# Side-chain changes in a minibinder against a bacterial cupin protein

The starting design is a 70-residue minibinder that lays a helix across the strands of its target, a bacterial cupin domain-containing protein. The binding effects described here, like the structures, come from prediction and have not been measured.

Target sequence: MADARVAPDNTPSMDLRGIPFQPTRHHGVAIHFYYSDRERGHAAVMIKMAPGSSYPRHRHKGAEELLILQGGYRDELGEHRAGEFVRYEDGSTHHPVALPGEDCVFFAIAQEGIELL

Starting design: RRKVRLKINVKQEERKDKKGKKYYLYYVEVELKEGFRFDAIIKSERKLTDDELLFEILAMLMSKVRELQQ

The binder's helix sets Phe55, Leu58, Leu61, Met62 and Val65 against a largely hydrophobic target surface that includes Tyr34, Leu67, Phe85 and Phe107. Binder Asp51 hydrogen-bonds to target His32, and binder Arg66 forms a salt bridge with target Glu65. On the binder's first strand, Ile8 pairs backbone to backbone with target Met14.

## K3R/K7R

With K3R/K7R, predicted binding is about equal to that of the starting design. Binder Lys3 only grazes target Glu102, and neither new arginine finds a lasting partner. Both changes conserve charge, and neither is kept.

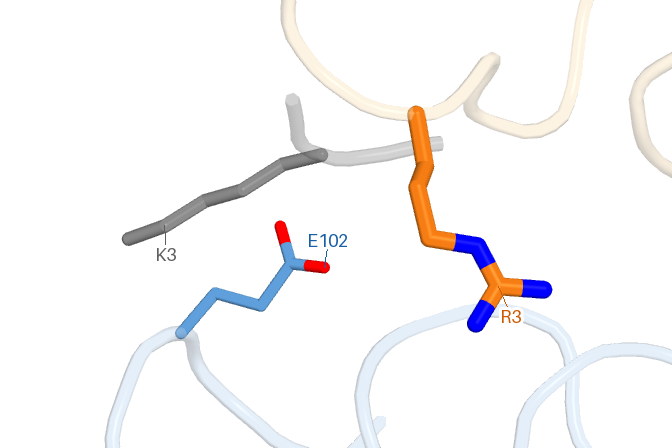
K3R near target Glu102, with the old side chain gray, the new one orange and target residues blue. Each close-up shows one of several predicted models, with close polar atoms joined by dashes; some don't hold up in repeat predictions, and the text doesn't count them.

## V10I/F55M

For V10I/F55M, the prediction is essentially unchanged affinity. Binder Ile10 settles against target Ser13 and Met14, where valine made only light contact. In the helix, Met55 retains target Tyr34 and Phe107 but loses Ala44. A flexible hydrophobic side chain appears able to replace the ring, although the changes could offset each other.

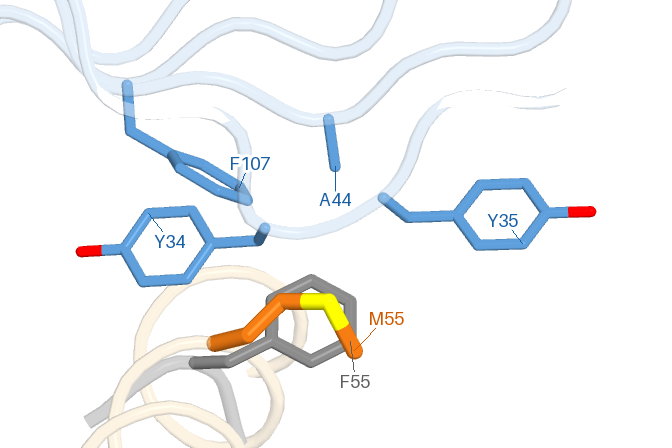
F55M with target Tyr34, Ala44 and Phe107.

## R15Y/R66M

R15Y/R66M is expected to leave the complex about as stable as before. Binder Tyr15 brushes target Asp3, which arginine did not engage. Met66 gives up the salt bridge to target Glu65 while remaining against Phe85, suggesting that this bridge is dispensable.

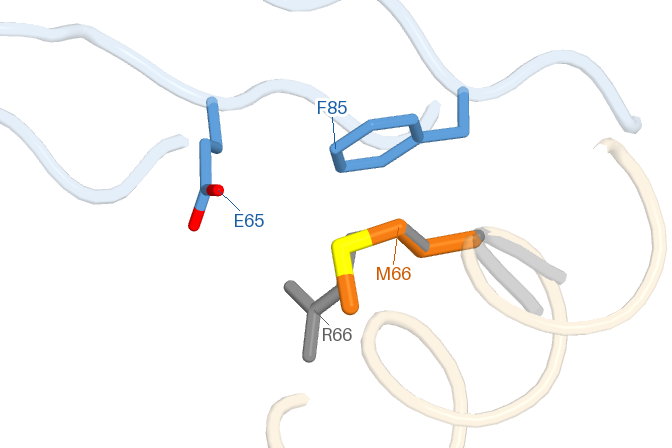
R66M with target Glu65 and Phe85.

## K16W/M62R

K16W/M62R merits attention because it impairs predicted binding. Binder position 16 stays clear of the target with either residue. Arg62 gains a salt bridge to target Glu65, but places a charge among Leu67, Phe85, Phe107 and Ile109, where methionine lay. The cost of shielding that charge from water plausibly outweighs the bridge.

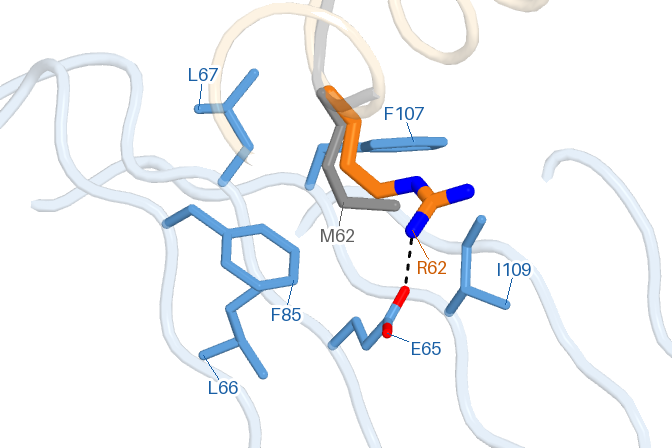
M62R with target Glu65, Leu67, Phe85, Phe107 and Ile109.

## L6K/D50I

With L6K/D50I, modelled binding is weaker than for the best design so far. Binder Leu6 rested against target Leu16 and Leu69, whereas lysine lies beside Asp15. Binder Ile50, like the aspartate, only skims target Met14. The binder shifts, gaining contacts through Lys7 and Lys33 but losing the bridge from its Arg5 to target Glu102. Removal of a hydrophobic anchor may explain the movement.

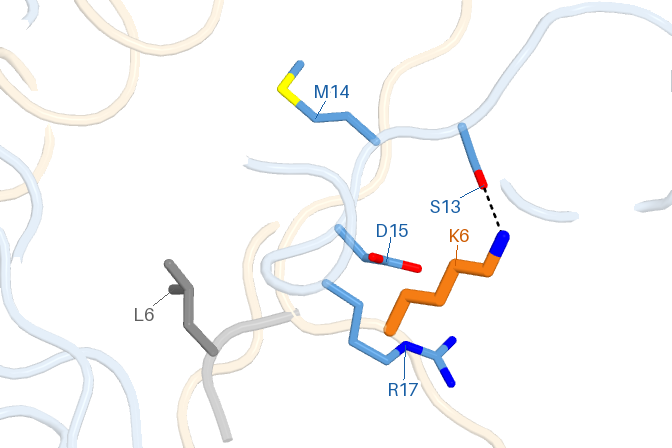
L6K near target Met14 and Asp15, with the old binder laid onto the new pose.

## K11R/M62L

The computed outcome for K11R/M62L is little change in affinity. Binder Arg11 loses lysine's contact with target Thr11. Leu62 keeps target Leu66, Leu67, Phe85 and Phe107, though not Glu65 or Ile109. Set beside the arginine variant, this suggests that hydrophobic character matters more at position 62 than exact shape.

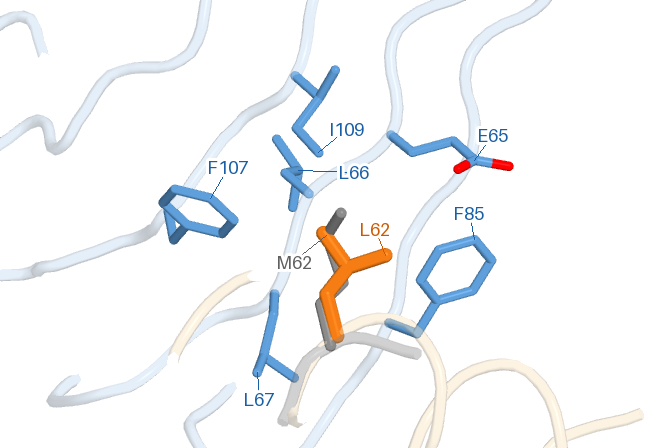
M62L with target Leu66, Leu67, Phe85 and Phe107.

## E14G/D17Q

E14G/D17Q is expected to weaken the complex. Neither binder position holds a persistent target contact before or after, so the contacts offer no explanation. Glycine generally favors strands poorly and might loosen this one.

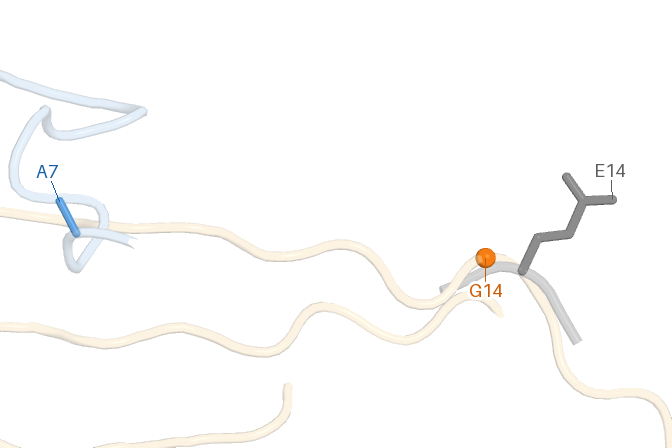
E14G near target Ala7.

## Q12R/K16R

Q12R/K16R is of interest because it scarcely moves predicted binding. Binder Arg12 just reaches target Met14, where glutamine had no regular partner, and position 16 remains unengaged. The starting design is still the best so far.

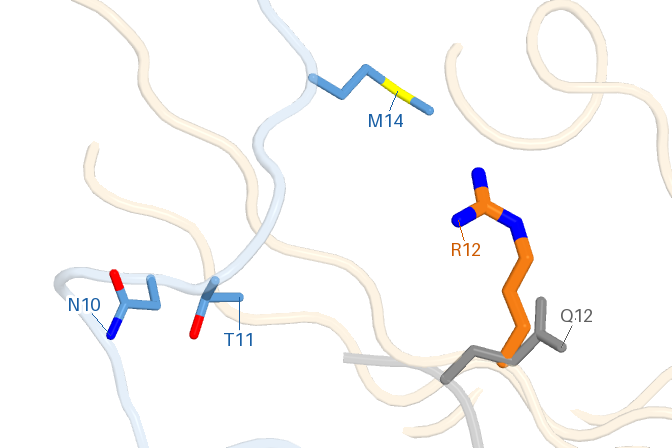
Q12R with target Asn10, Thr11 and Met14.

## K3R/R15P

With K3R/R15P, computed binding roughly matches the best design so far. Binder position 3 stays at the fringe of target Glu102, and position 15 has no stable contact either way. Proline usually disrupts strands, so its tolerance suggests that this stretch contributes little as yet.

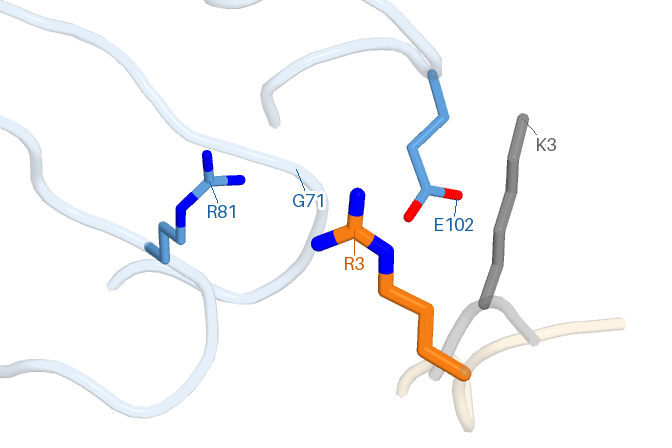
K3R with target Gly71, Arg81 and Glu102.

## K3G/Q12R

For K3G/Q12R, no appreciable change in affinity is predicted. Glycine preserves the binder's marginal contact with target Glu102, implying little need for the lysine side chain. Binder Arg12 now lies against target Asp9, without evident benefit.

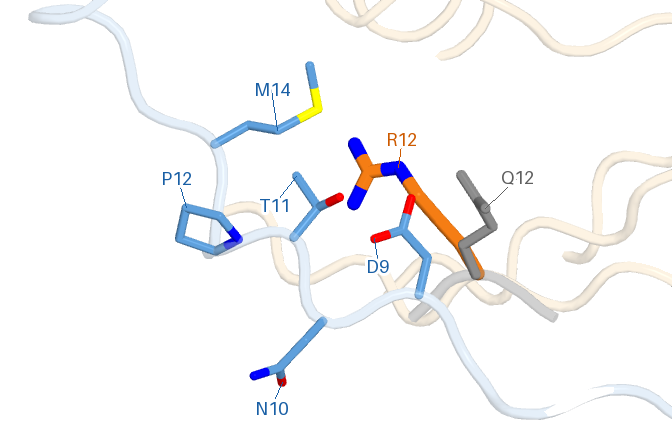
Q12R with target Asp9, Thr11 and Met14.

## I8N/L25Y

I8N/L25Y is expected to make the complex less stable. Binder Asn8 still touches target Met14 and hydrogen-bonds to its backbone, but the backbone-to-backbone pairing of Ile8 disappears, as does the bridge from binder Arg5 to target Glu102. Binder position 25 stays out of the interface. Isoleucine's branched, strand-favoring side chain may be what holds the pairing in place.

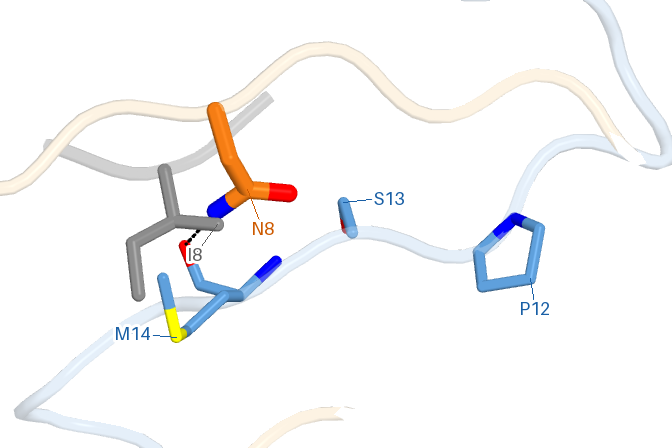
I8N with target Pro12, Ser13 and Met14.

## R5S/R15W

R5S/R15W deserves a look because it leaves predicted binding much the same. Serine removes binder Arg5's hydrogen bond to target Gln70 and its bridge to Glu102, while binder Trp15 lightly meets target Met1, Ala2 and Asp3. Either those polar contacts are worth little or the tryptophan compensates.

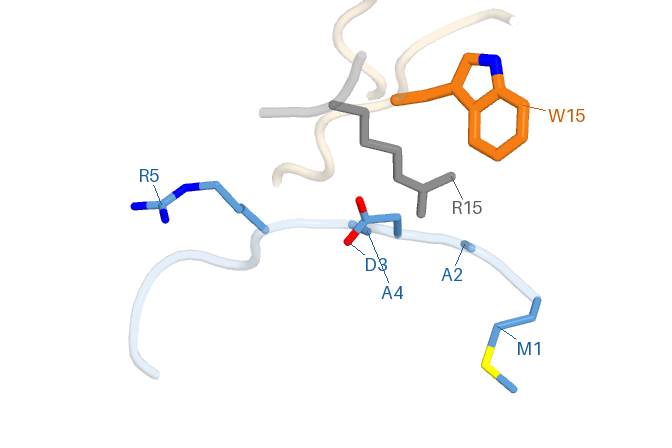
R15W with target Met1, Ala2 and Asp3.

## K16D/V65I

With K16D/V65I, predicted binding falls below that of the best design so far. Binder Ile65 adds target Phe85 to valine's contact with Leu67, but binder Gln69 loses its hydrogen bond to the Phe85 backbone, perhaps through crowding. Binder Asp16 makes no lasting contact, yet its reversed charge could also contribute.

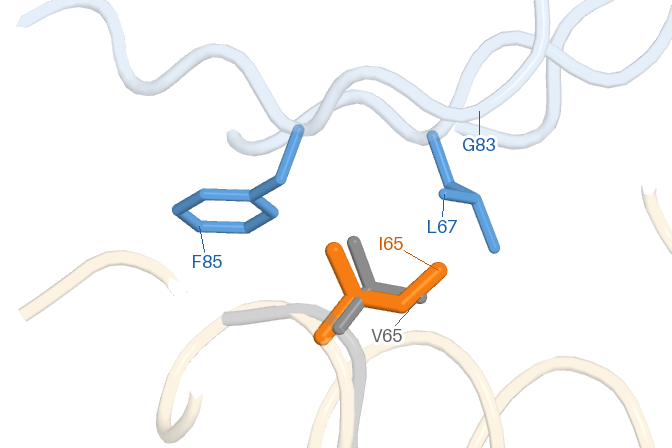
V65I with target Leu67, Gly83 and Phe85.

## K11R/V65A

The prediction for K11R/V65A is similar affinity. Binder Arg11 only glances off target Asp9 and Thr11. Ala65 exchanges target Leu67 for Phe85, while binder Leu32 picks up Leu67, which may compensate for the smaller side chain. The starting design remains the reference.

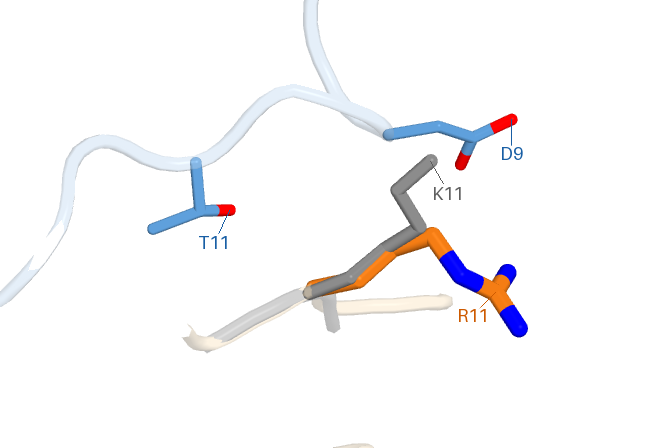
K11R with target Asp9 and Thr11.

## Q12R/E14L

Q12R/E14L is expected to strengthen the complex. At previously unengaged binder positions, Arg12 forms a salt bridge with target Asp9 and Leu14 rests against target Val6, a natural hydrophobic partner. Since Q12R brought no gain in earlier pairings, leucine probably matters, alone or by helping to position the arginine. Both changes are carried forward in the new best design so far.

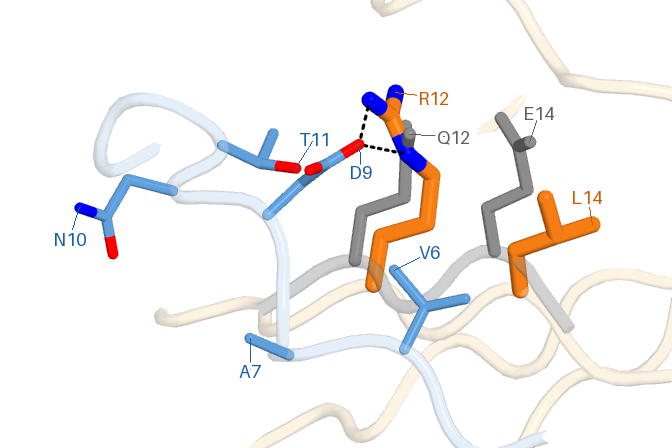
Q12R/E14L with target Val6, Ala7, Asp9 and Thr11.

## L14I/R66Y

L14I/R66Y is worth examining because it reduces predicted affinity. Binder Ile14 leaves target Val6 and only grazes Ala4 and Arg5, and the bridge from binder Arg12 to target Asp9 opens. Binder Tyr66 keeps target Phe85 but loses Glu65. Because losing that bridge was tolerated with R66M, isoleucine's different branching or tyrosine's bulk is the likelier cause.

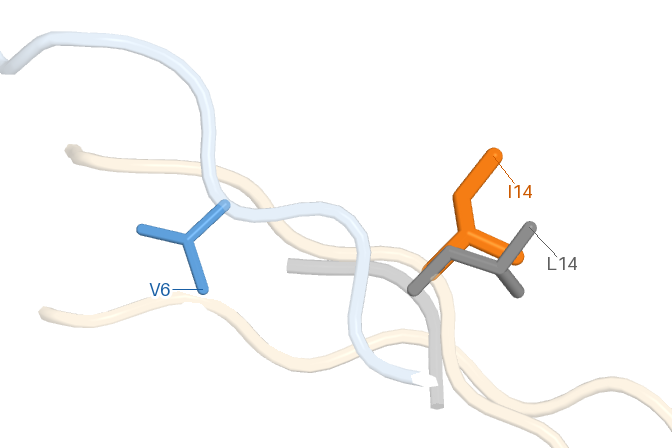
L14I near target Val6.

## I8W/R66M

With I8W/R66M, modelled binding is far weaker than for the best design so far. Binder Trp8, like asparagine earlier, stays against target Met14 but forfeits the backbone pairing. Binder Leu6 also loses target Leu16, and binder Arg5 loses Glu102. Met66 again keeps target Phe85 without the Glu65 bridge. Its earlier tolerance points toward the bulky tryptophan, although the background differs.

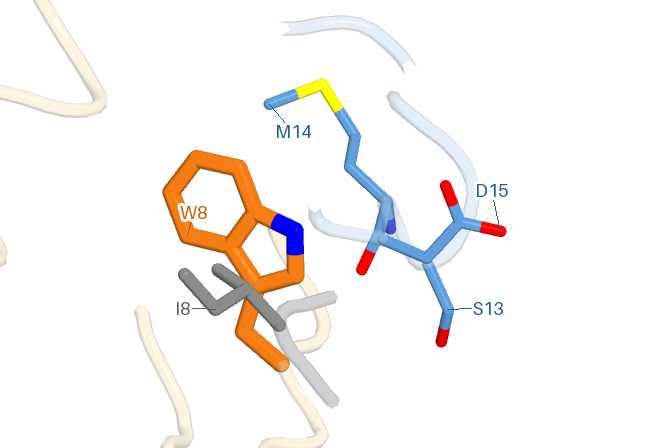
I8W with target Ser13, Met14 and Asp15.

## R15W/L54M

For R15W/L54M, the predicted outcome is a gain in affinity. Binder Trp15 spreads over target Asp3, Ala4 and Arg5, where arginine made only slight contact. Binder Met54 retains target Met14 and Tyr34 but releases Ile19. Binder Arg12 trades its Asp9 bridge for a hydrogen bond to target Thr11, and binder Lys18 reaches target Met1. Leu14 may now position the strand for the broad tryptophan ring to contribute, though methionine's share cannot be separated. Both changes are kept.

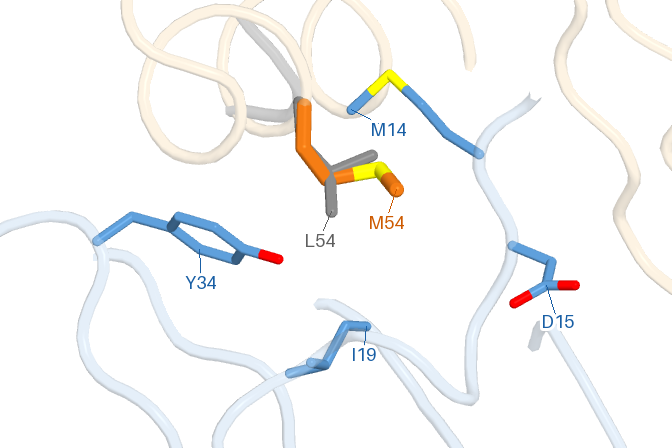
L54M with target Met14, Ile19 and Tyr34.

## The resulting design

The best design overall carries Q12R/E14L/R15W/L54M and is predicted to bind better than the start, with a confidently modelled interface. Its first strand runs along the target's N-terminal segment, with backbone hydrogen bonds from binder Arg12, Leu14 and Lys16 to target Asp9, Val6/Ala7 and Ala4, respectively.

Final sequence: RRKVRLKINVKRELWKDKKGKKYYLYYVEVELKEGFRFDAIIKSERKLTDDELMFEILAMLMSKVRELQQ

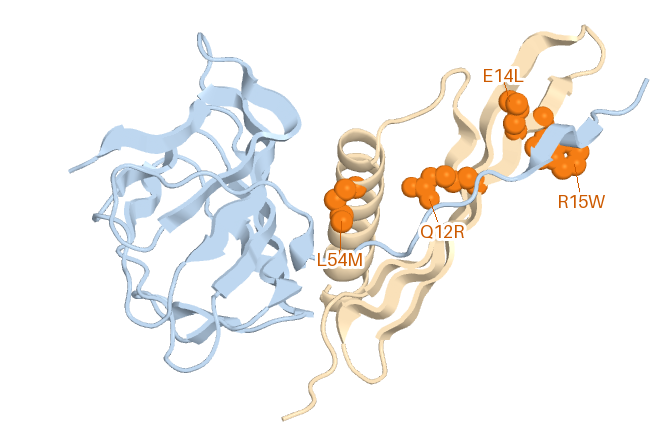
The final complex, with the target pale blue, the binder pale orange and side chains that differ from the start as orange spheres.

## What the target wants from a binder

The predictions favor a hydrophobic helix face at binder positions 54, 55, 58, 61 and 62, covering target Tyr34, Leu67, Phe85 and Phe107. Methionine appears acceptable at 55 and leucine at 62, while 65 seems suited to valine or alanine.

They also favor a strand that follows the target's N-terminal segment: Ile8 paired with target Met14, Arg12 near target Asp9 and Thr11, Leu14 against target Val6, and Trp15 over target Asp3 to Arg5. Binder Leu6 supplies a neighboring hydrophobic anchor, while peripheral salt bridges appear less important.

Because the changes came in pairs, individual effects remain inferences. With that limit, the predictions argue against charge at binder positions 6 and 62, asparagine or especially tryptophan at 8, glycine or isoleucine at 14, and added bulk at 65.